# Nanobody variants against a Clan AA aspartic protease from Nitrososphaerota

Target sequence, possibly a single domain of the protease: MISEALTIQYKNNLPLVSMGIIDAGSNKKIVVDAHLDFASSKTIIPTYIANDMNLSFAGSDETVTGAGIIHIPYYEVSIEVFGELYESVHVGCLDLPERTPAKALLGRDILDNYRICLDGKRKEIKVLR

Starting nanobody (VHH), numbered sequentially along the chain: QVQLVESGGGMVQPGGSLRLSCAASGFTISKSMMSWVRRAPGKGPEWVSTISPVDGETYYADSVKGRFTISRDNAKNTLYLQMNSLKPEDTALYYCARYDRPNIWNLDNAHWGQGTQVTVSS

Co-folded model of the target and the binder:
């Protein structure tokens, strides 16, 4: 068991994290940058990933995001982030504005497993389990 | 048959450097989450560093950050740990670990090699 913090450097002075999106059926993988979004109950990916990977549709539902409550489609994926694989995650599919620094949101469905500190002075994300 | 063979340990003075190697066979190292883990005398296992198979992203324990560098050579199917500015506290048996299911927070799911001893004498 790790008792120390996992330290992740900011990307371009922003607290973004890389996450792997994996289709377990095809074993196709894509890596995207994601914002840490504590206001979103669900992890969100852009539409092109669902289409390009031909992801399995998992229904549609409302989700809470930083932009409010919206109704979106969901897809089943595996997510690798913070050195950990999450299987059978239902992620929402929504395109963020073109000028956002990253096109994915890492939501509380994953973030609530961790204690997270954003250190703006050191430009570091500290993650503890 | 999966095998991990660590090498490159030895005795060094404080401030010295060592490069550890882990030769992997029976699987492709670039497709697995790989870690270095160390066990000091009388202590439990301590995670040192990880390299992700998905994006090649590296992670380090705070105690080694800035001093150690994890890397791999896919052509040789070999994992490395470059250790610089070594301290007496780095004295330990160093293991290469492969995760069947990626989770650096739970070492029980890792396959370990036999280890290579690093001794930093003050």
């Amino acid at each position: 068991m790790i008792s120390e913090a996992l330290t992740i450097q900011y990307k371009n002075n922003l607290p973004l994290v890389s996450m792997g999106i994996i289709d377990a059926g095809s074993n196709k993988k894509i890596v995207v940058d994601a914002h840490l979004d504590f206001a979103s109950s669900k992890t969100i990916i852009p539409t092109y990933i669902a289409n390009d990977m031909n992801l399995s549709f998992a229904g549609s539902d409302e989700t809470v995001t930083g932009a409010g409550i919206i109704h979106i489609p969901y897809y089943e994926v595996s997510i690798e982030v913070f050195g950990e694989l999450y299987e059978s995650v239902h992620v929402g599919c929504l395109d963020l504005p073109e000028r956002t620094p990253a096109k994915a949101l890492l939501g509380r469905d994953i973030l609530d497993n961790y204690r997270i500190c954003l250190d703006g002075k050191r430009k570091e994300i500290k993650v503890l389990r | 048959q999966v095998q991990l063979v660590e090498s490159g340990g030895g005795m060094v003075q404080p401030g010295g450097s060592l490069r550890l190697s882990c030769a992997a066979s029976g699987f492709t190292i670039s497709k697995s989450m790989m870690s270095w883990v160390r066990r000091a005398p009388g202590k439990g296992p301590e995670w040192v560093s990880t390299i992700s198979p998905v994006d090649g992203e590296t992670y380090y324990a705070d105690s080694v950050k800035g001093r150690f560098t994890i890397s791999r050579d896919n052509a040789k199917n070999t994992l490395y740990l470059q250790m610089n500015s070594l301290k007496p506290e780095d004295t330990a048996l160093y293991y290469c670990a492969r995760y069947d299911r990626p989770n650096i927070w739970n070492l029980d799911n890792a396959h370990w090699g036999q280890g290579t001893q690093v001794t930093v004498s003050s």

All structures, and all gains and losses in binding, were computational estimates rather than measurements.

## Round 1: P53K+V54W+P102N

According to the model, P53K+V54W+P102N likely weakened binding greatly. The template, meaning the best design so far, remained the starting nanobody.

In its CDR2 loop, P53 grazed target E80 and V54 rested against target V31 and E80. In CDR3, P102 lay against target L85, their backbones hydrogen-bonded. The variant could not be placed reliably on the target, so its contacts were unknown, though tryptophan may have been too bulky for position 54.

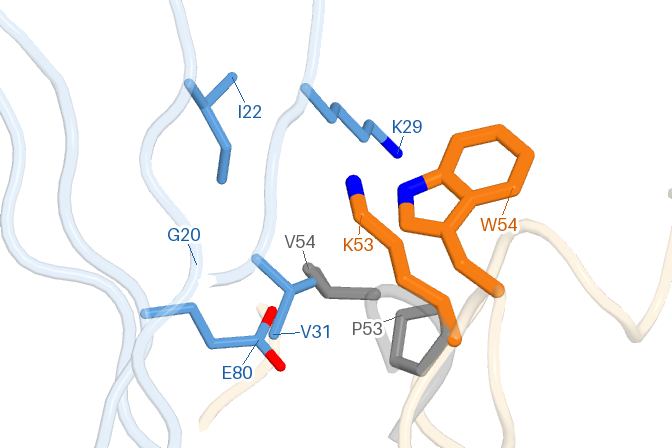
V54W and P53K overlaid on the template's pose near target K29, V31 and E80, with old side chains gray, new ones orange and target residues blue. The close-ups each come from a single predicted structure, whose polar contacts are dashed; the text follows the consensus of the predictions, so the two can differ.

## Round 2: Y59R+N106D+L107Y

When Y59R+N106D+L107Y was introduced into the template, predicted binding declined steeply, and the changes were dropped.

Y59 in CDR2 had covered target L6, while N106 and L107 in CDR3 only brushed target M1. No dependable complex emerged. Arginine plausibly suited the hydrophobic L6 less well than an aromatic ring did, but its effect could not be separated from the others.

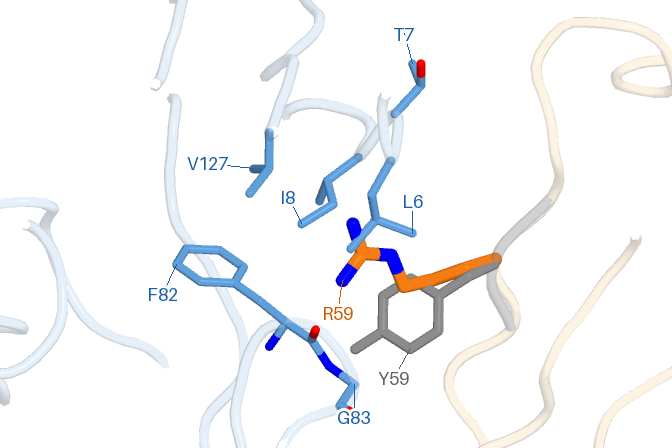
Y59R overlaid on the template's pose, with target L6, F82 and G83.

## Round 3: S52G+V54G+Y59W

Built from the same template, S52G+V54G+Y59W was predicted to be a much weaker binder and was set aside.

The glycines removed the hydroxyl of S52, which had hydrogen-bonded to target E80, and the valine that met target V31. They may also have loosened CDR2, while tryptophan demanded more room beside target L6. The variant's binding position was too uncertain to check either idea.

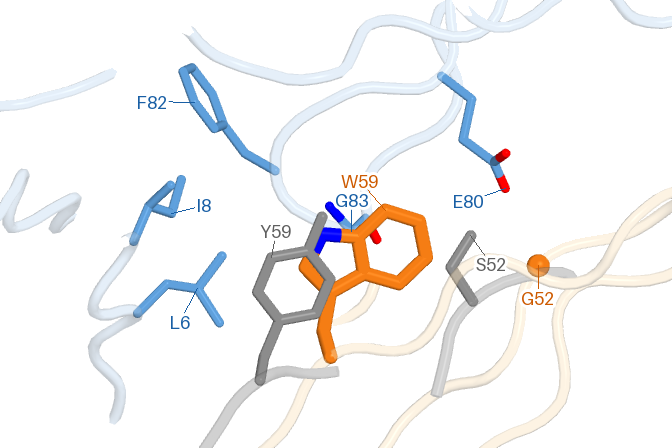
Y59W and S52G, with target L6, E80 and F82.

## Round 4: S52R+N106W

With S52R+N106W in place, the model engaged the target far less well, leaving the template unchanged.

Arginine might seem a natural partner for target E80, but the short S52 already reached that carboxylate, so a long side chain may have overshot it. Tryptophan also added bulk where N106 had skimmed target M1. Neither new residue could be located with confidence.

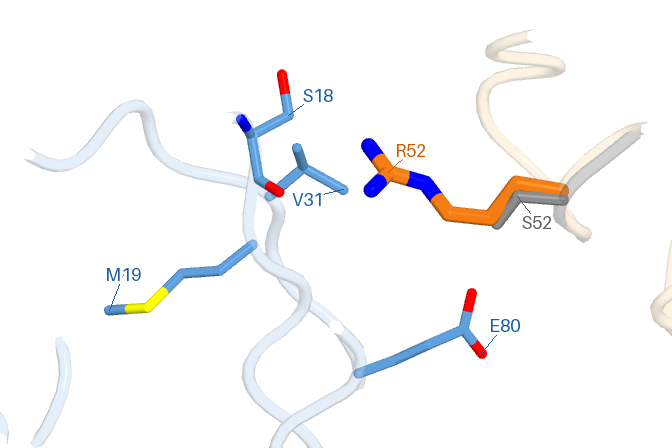
S52R overlaid on the template's pose, with target S18, V31 and E80.

## Round 5: D55M+P102D

For D55M+P102D, computed binding strength shrank sharply, and neither change was kept.

Binder D55 had touched target V31, a reasonable neighbor for methionine. Suspicion therefore fell more on losing P102, whose ring probably held the backbone in shape for its hydrogen bond to target L85. Without a trustworthy structure, this remained an inference.

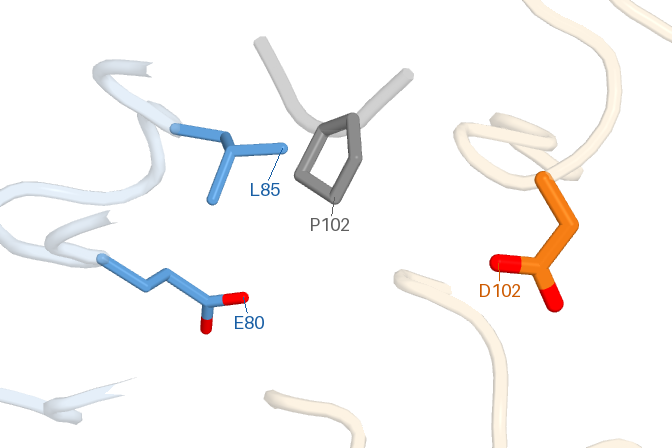
P102D overlaid on the template's pose, with target E80 and L85.

## Round 6: P53W+D55Y

The model indicated that P53W+D55Y likely enhanced binding, and this variant became the template.

Where P53 had hardly reached target E80, W53 lay against target I22 and K29. Y55 kept the contact with target V31, now offering an aromatic ring instead of a charge. Both changes plausibly covered more nonpolar surface on these target strands, including the hydrocarbon stem of the lysine.

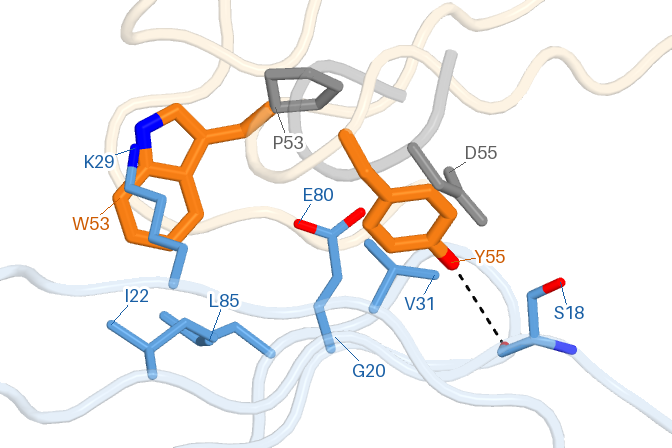
P53W and D55Y, with target I22, K29, V31 and E80.

## Round 7: E57D+R101T+P102E

Once E57D+R101T+P102E entered the new template, predicted binding fell heavily, so the variant was discarded.

E57 in CDR2 had made only glancing contact with target S18, but R101 in CDR3 had formed a salt bridge with target E87. Removing that positive charge and replacing the neighboring proline with an acid may have turned attraction into repulsion. The model found no convincing arrangement for the complex.

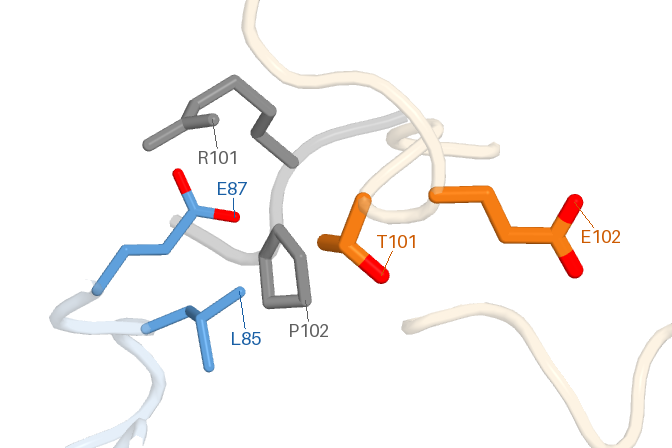
R101T and P102E overlaid on the template's pose, with target L85 and E87.

## Round 8: S52F+V54N+P102Y

The S52F+V54N+P102Y variant came out as a far weaker binder in the calculation and went no further.

Binder S52 had hydrogen-bonded to target E80, V54 had nestled among target I22, K29 and E80, and P102 had met target L85. Phenylalanine could not replace serine's side-chain bond, and two large rings may have crowded the interface, although the new contacts were unresolved.

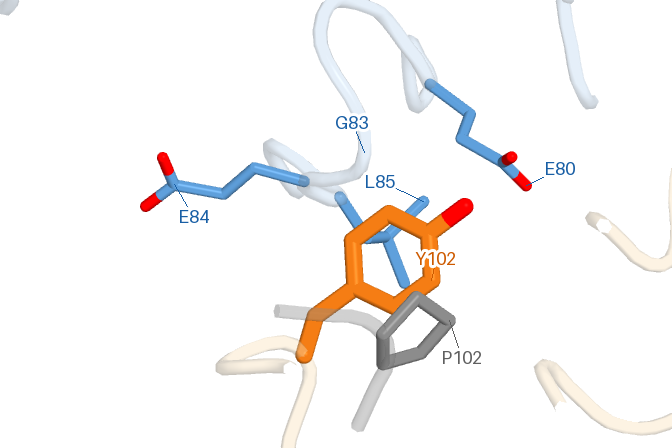
P102Y overlaid on the template's pose, with target E80, E84 and L85.

## Round 9: W53D+V54L+I104L

With W53D+V54L+I104L in place, the target was predicted to be engaged far better. All three changes joined Y55 in the template.

D53 traded tryptophan's nonpolar contacts for a salt bridge with target K29, despite sitting near the like-charged target E80. L54 contacted target K29, V31 and E80. In CDR3, L104 kept the backbone hydrogen bond to target G83 but leaned on target L6 instead of I2.

Elsewhere, binder W105 gained a backbone hydrogen bond with target I2, binder W47 reached target E4, and binder P102 replaced M33 against target E80. The benefit may thus have come partly from a resettling of the whole interface.

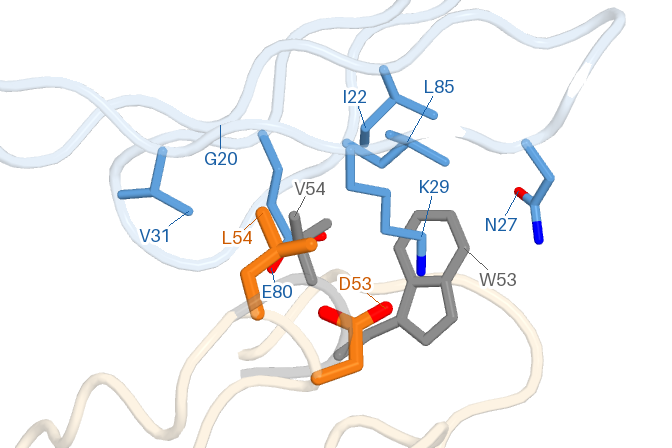
V54L and W53D, with target I22, K29, V31 and E80.

## Round 10: L54I+Y59F+N103P

For L54I+Y59F+N103P, expected binding strength dropped greatly, and the template stood.

The first two changes were conservative, altering the branching beside target V31 and removing a hydroxyl near target L6 and G83. N103, however, had touched target E84 and shared a backbone hydrogen bond with target G83. Proline lacks an amide hydrogen and restricts the backbone, so it may have disrupted that pairing. No reliable structure was available to confirm this.

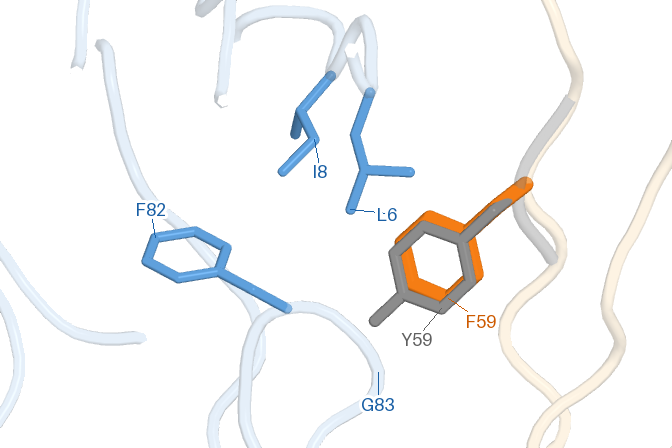
Y59F overlaid on the template's pose, with target L6, F82 and G83.

## Round 11: R101P+N103L+L107A

By the model's estimate, R101P+N103L+L107A likely diminished binding severely, and it was not retained.

These CDR3 changes removed the salt bridge to target E87, put a hydrophobic side chain where N103 had met the acidic target E84, and shortened the leucine that touched target I2. Any of them could have contributed, and the variant's placement was uncertain.

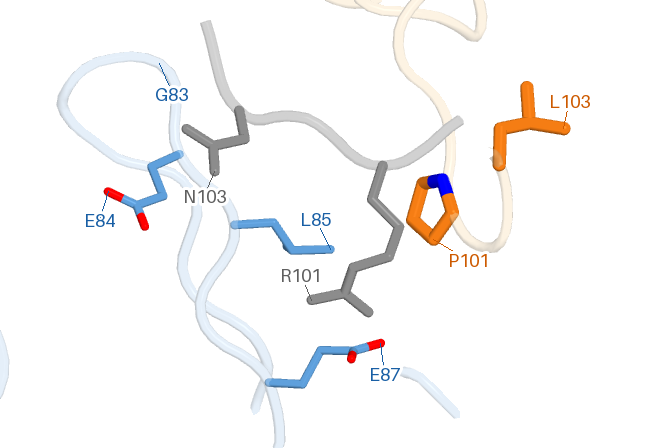
R101P and N103L overlaid on the template's pose, with target G83, E84 and E87.

## Round 12: R101N+W105M

When R101N+W105M was introduced, modelled binding declined drastically, and the template was kept.

W105 had been surrounded by target M1, I2, L6, E84, Y114, V127, L128 and R129, and had hydrogen-bonded to the backbone of target F82. Methionine offered neither the broad ring nor its hydrogen-bond donor. The salt bridge from R101 to target E87 was sacrificed too, and no credible binding position emerged.

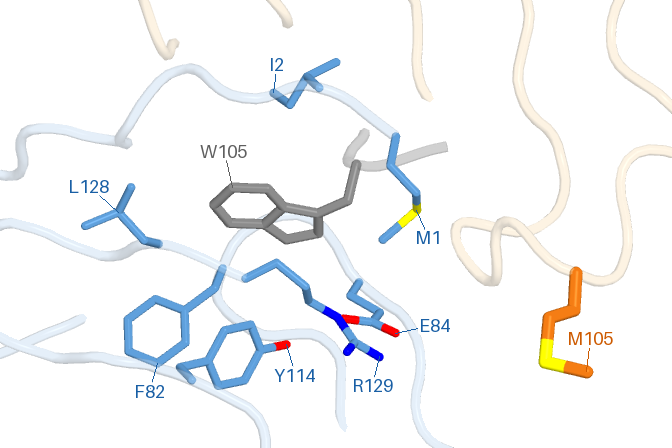
W105M overlaid on the template's pose, with target I2, F82, Y114 and R129.

## Round 13: L54T+Y59H+W105F

Made from that template, L54T+Y59H+W105F was by far the weaker predicted binder and was rejected.

Phenylalanine kept position 105 aromatic, but was smaller and could not donate a side-chain hydrogen bond to target F82. Threonine and histidine brought more polarity to positions facing target V31 and L6. Poorer nonpolar coverage was a plausible explanation, though the complex remained unresolved.

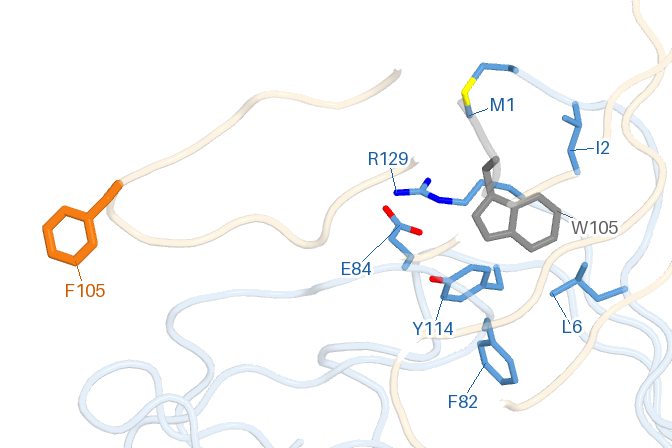
W105F overlaid on the template's pose, with target I2, L6, F82 and Y114.

## Round 14: Y55V+L104Y+W105Y

Carrying Y55V+L104Y+W105Y, the nanobody was computed to engage the target far worse than the template, which stayed in place.

Valine reduced the side chain facing target V31. Tyrosine may have been too large for L104's place by target L6 and G83, and at 105 its hydroxyl would sit differently from tryptophan's ring nitrogen. The model gave no firm picture of the new contacts.

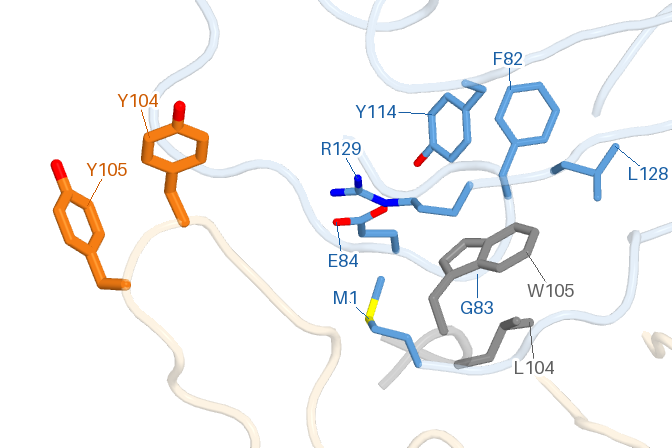
W105Y and L104Y overlaid on the template's pose, with target F82, G83 and Y114.

## Round 15: L54G+Y55D+L104I

For L54G+Y55D+L104I, predicted binding strength shrank by a wide margin, and nothing was carried forward.

Glycine removed the side chain lying against target K29, V31 and E80, aspartate returned a charge beside target V31, and isoleucine altered the branching next to target L6. With no settled complex, the contacts could not show which mattered.

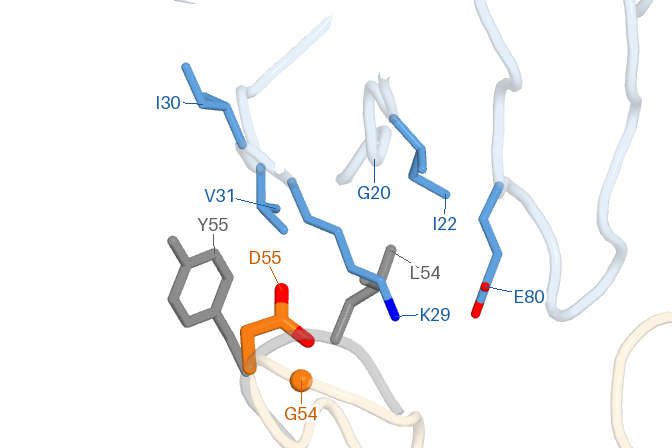
L54G and Y55D overlaid on the template's pose, with target K29, V31 and E80.

## Round 16: Y55D+L104I

The model suggested that Y55D+L104I likely weakened binding greatly, so the template again stood.

This pair sufficed for a large loss without L54G, although both residues had been present in the starting nanobody. Context offered one explanation: D55, replacing the ring against target V31, now joined D53 in an acidic loop facing target E80. Isoleucine may also have lost leucine's fit against target L6. The variant could not be positioned reliably.

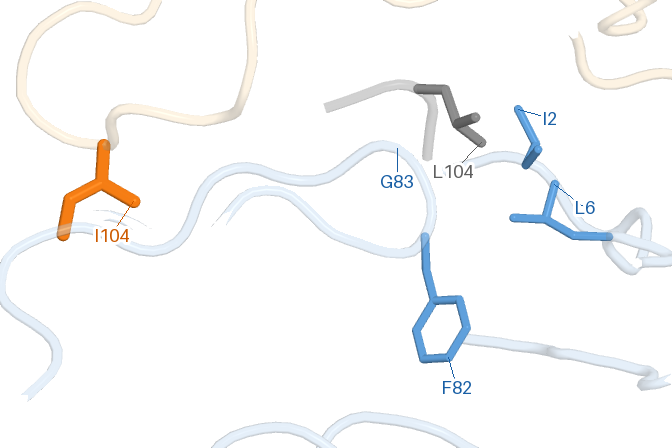
L104I overlaid on the template's pose, with target I2, L6 and G83.

## Round 17: D53W+L54G+Y55P

When D53W+L54G+Y55P was introduced, predicted binding improved, and the variant became the template.

W53 gave up the salt bridge but lay against target I22, N27 and K29, hydrogen-bonding to target E80 and, through the backbone, to K29. G54 made no lasting contact, while P55 touched target K29 as well as V31. Binder S52 gained a hydrogen bond to target K29. Against these gains, binder E57 came near the like-charged target E80, which binder P102 no longer touched.

Glycine followed by proline may have reshaped the turn to seat the tryptophan. L54G had also appeared in round 15, so its value probably depended on its neighbors.

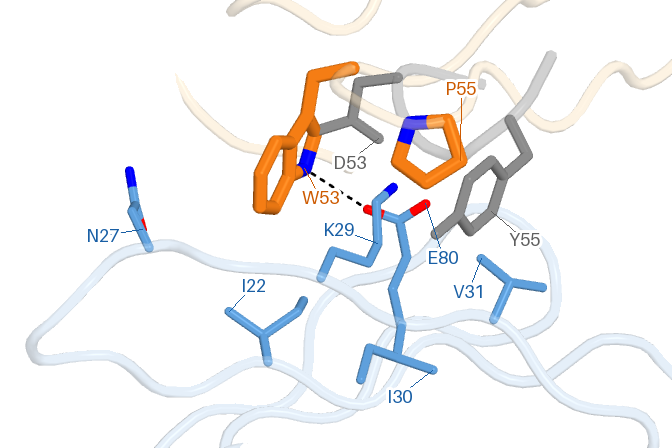
D53W and Y55P, with target I22, N27, K29, V31 and E80.

## Round 18: L104W+W105F+L107M

Built from the updated template, L104W+W105F+L107M was a much weaker binder in the model and was not adopted.

W104 touched target E84, losing leucine's contact with target L6 and the backbone bond to target G83. F105 met only target E4 instead of tryptophan's extensive pocket, and M107 lost hold of target I2. Binder W47 and Y59 also left target L6, suggesting that the whole nanobody had shifted.

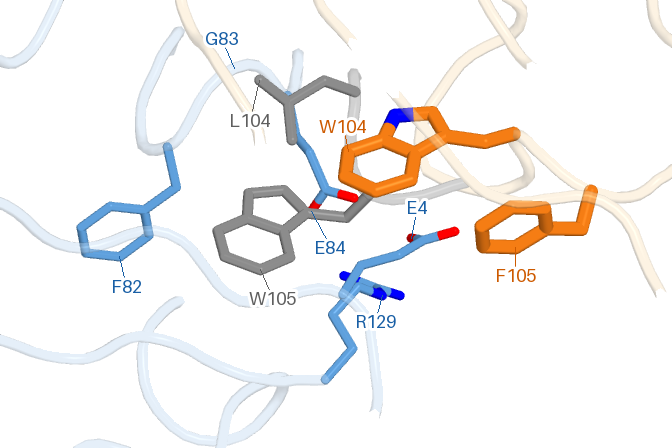
W105F and L104W, with the template overlaid on the new pose near target E4, G83 and E84.

## The final design and the target's preferences

The best design was that of round 17, with far better predicted binding than the start and a confidently modelled interface. Its net changes were P53W+V54G+D55P+I104L.

Final sequence: QVQLVESGGGMVQPGGSLRLSCAASGFTISKSMMSWVRRAPGKGPEWVSTISWGPGETYYADSVKGRFTISRDNAKNTLYLQMNSLKPEDTALYYCARYDRPNLWNLDNAHWGQGTQVTVSS

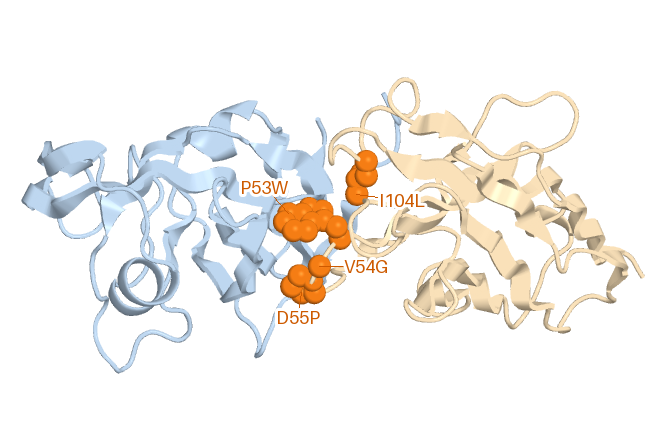
The whole final complex, with the target pale blue, the binder pale orange and side chains that differ from the start as orange spheres.

Because changes always came in groups, the preferences at single positions were inferences. In CDR3, the predictions favored tryptophan at 105, filling the pocket around target I2, L6 and Y114 and bonding to the backbone of target F82. They also favored proline at 102 and leucine at 104, pairing backbones with target L85 and G83, and a positive R101 opposite target E87.

In CDR2, they favored a small hydrogen-bonding S52 near target K29 and E80, and tyrosine at 59 against target L6, F82 and G83. Positions 53 to 55 accepted several combinations, the best being tryptophan, glycine and proline across target I22, K29 and V31. The framework, never varied, added W47 against target I2 and L6 and a salt bridge from D62 to target K126.

The predictions argued against smaller replacements for W105, bulky residues at 52 or 104, accumulated acids at 53 and 55, and changes likely to disturb the CDR3 backbone along target G83 to L85.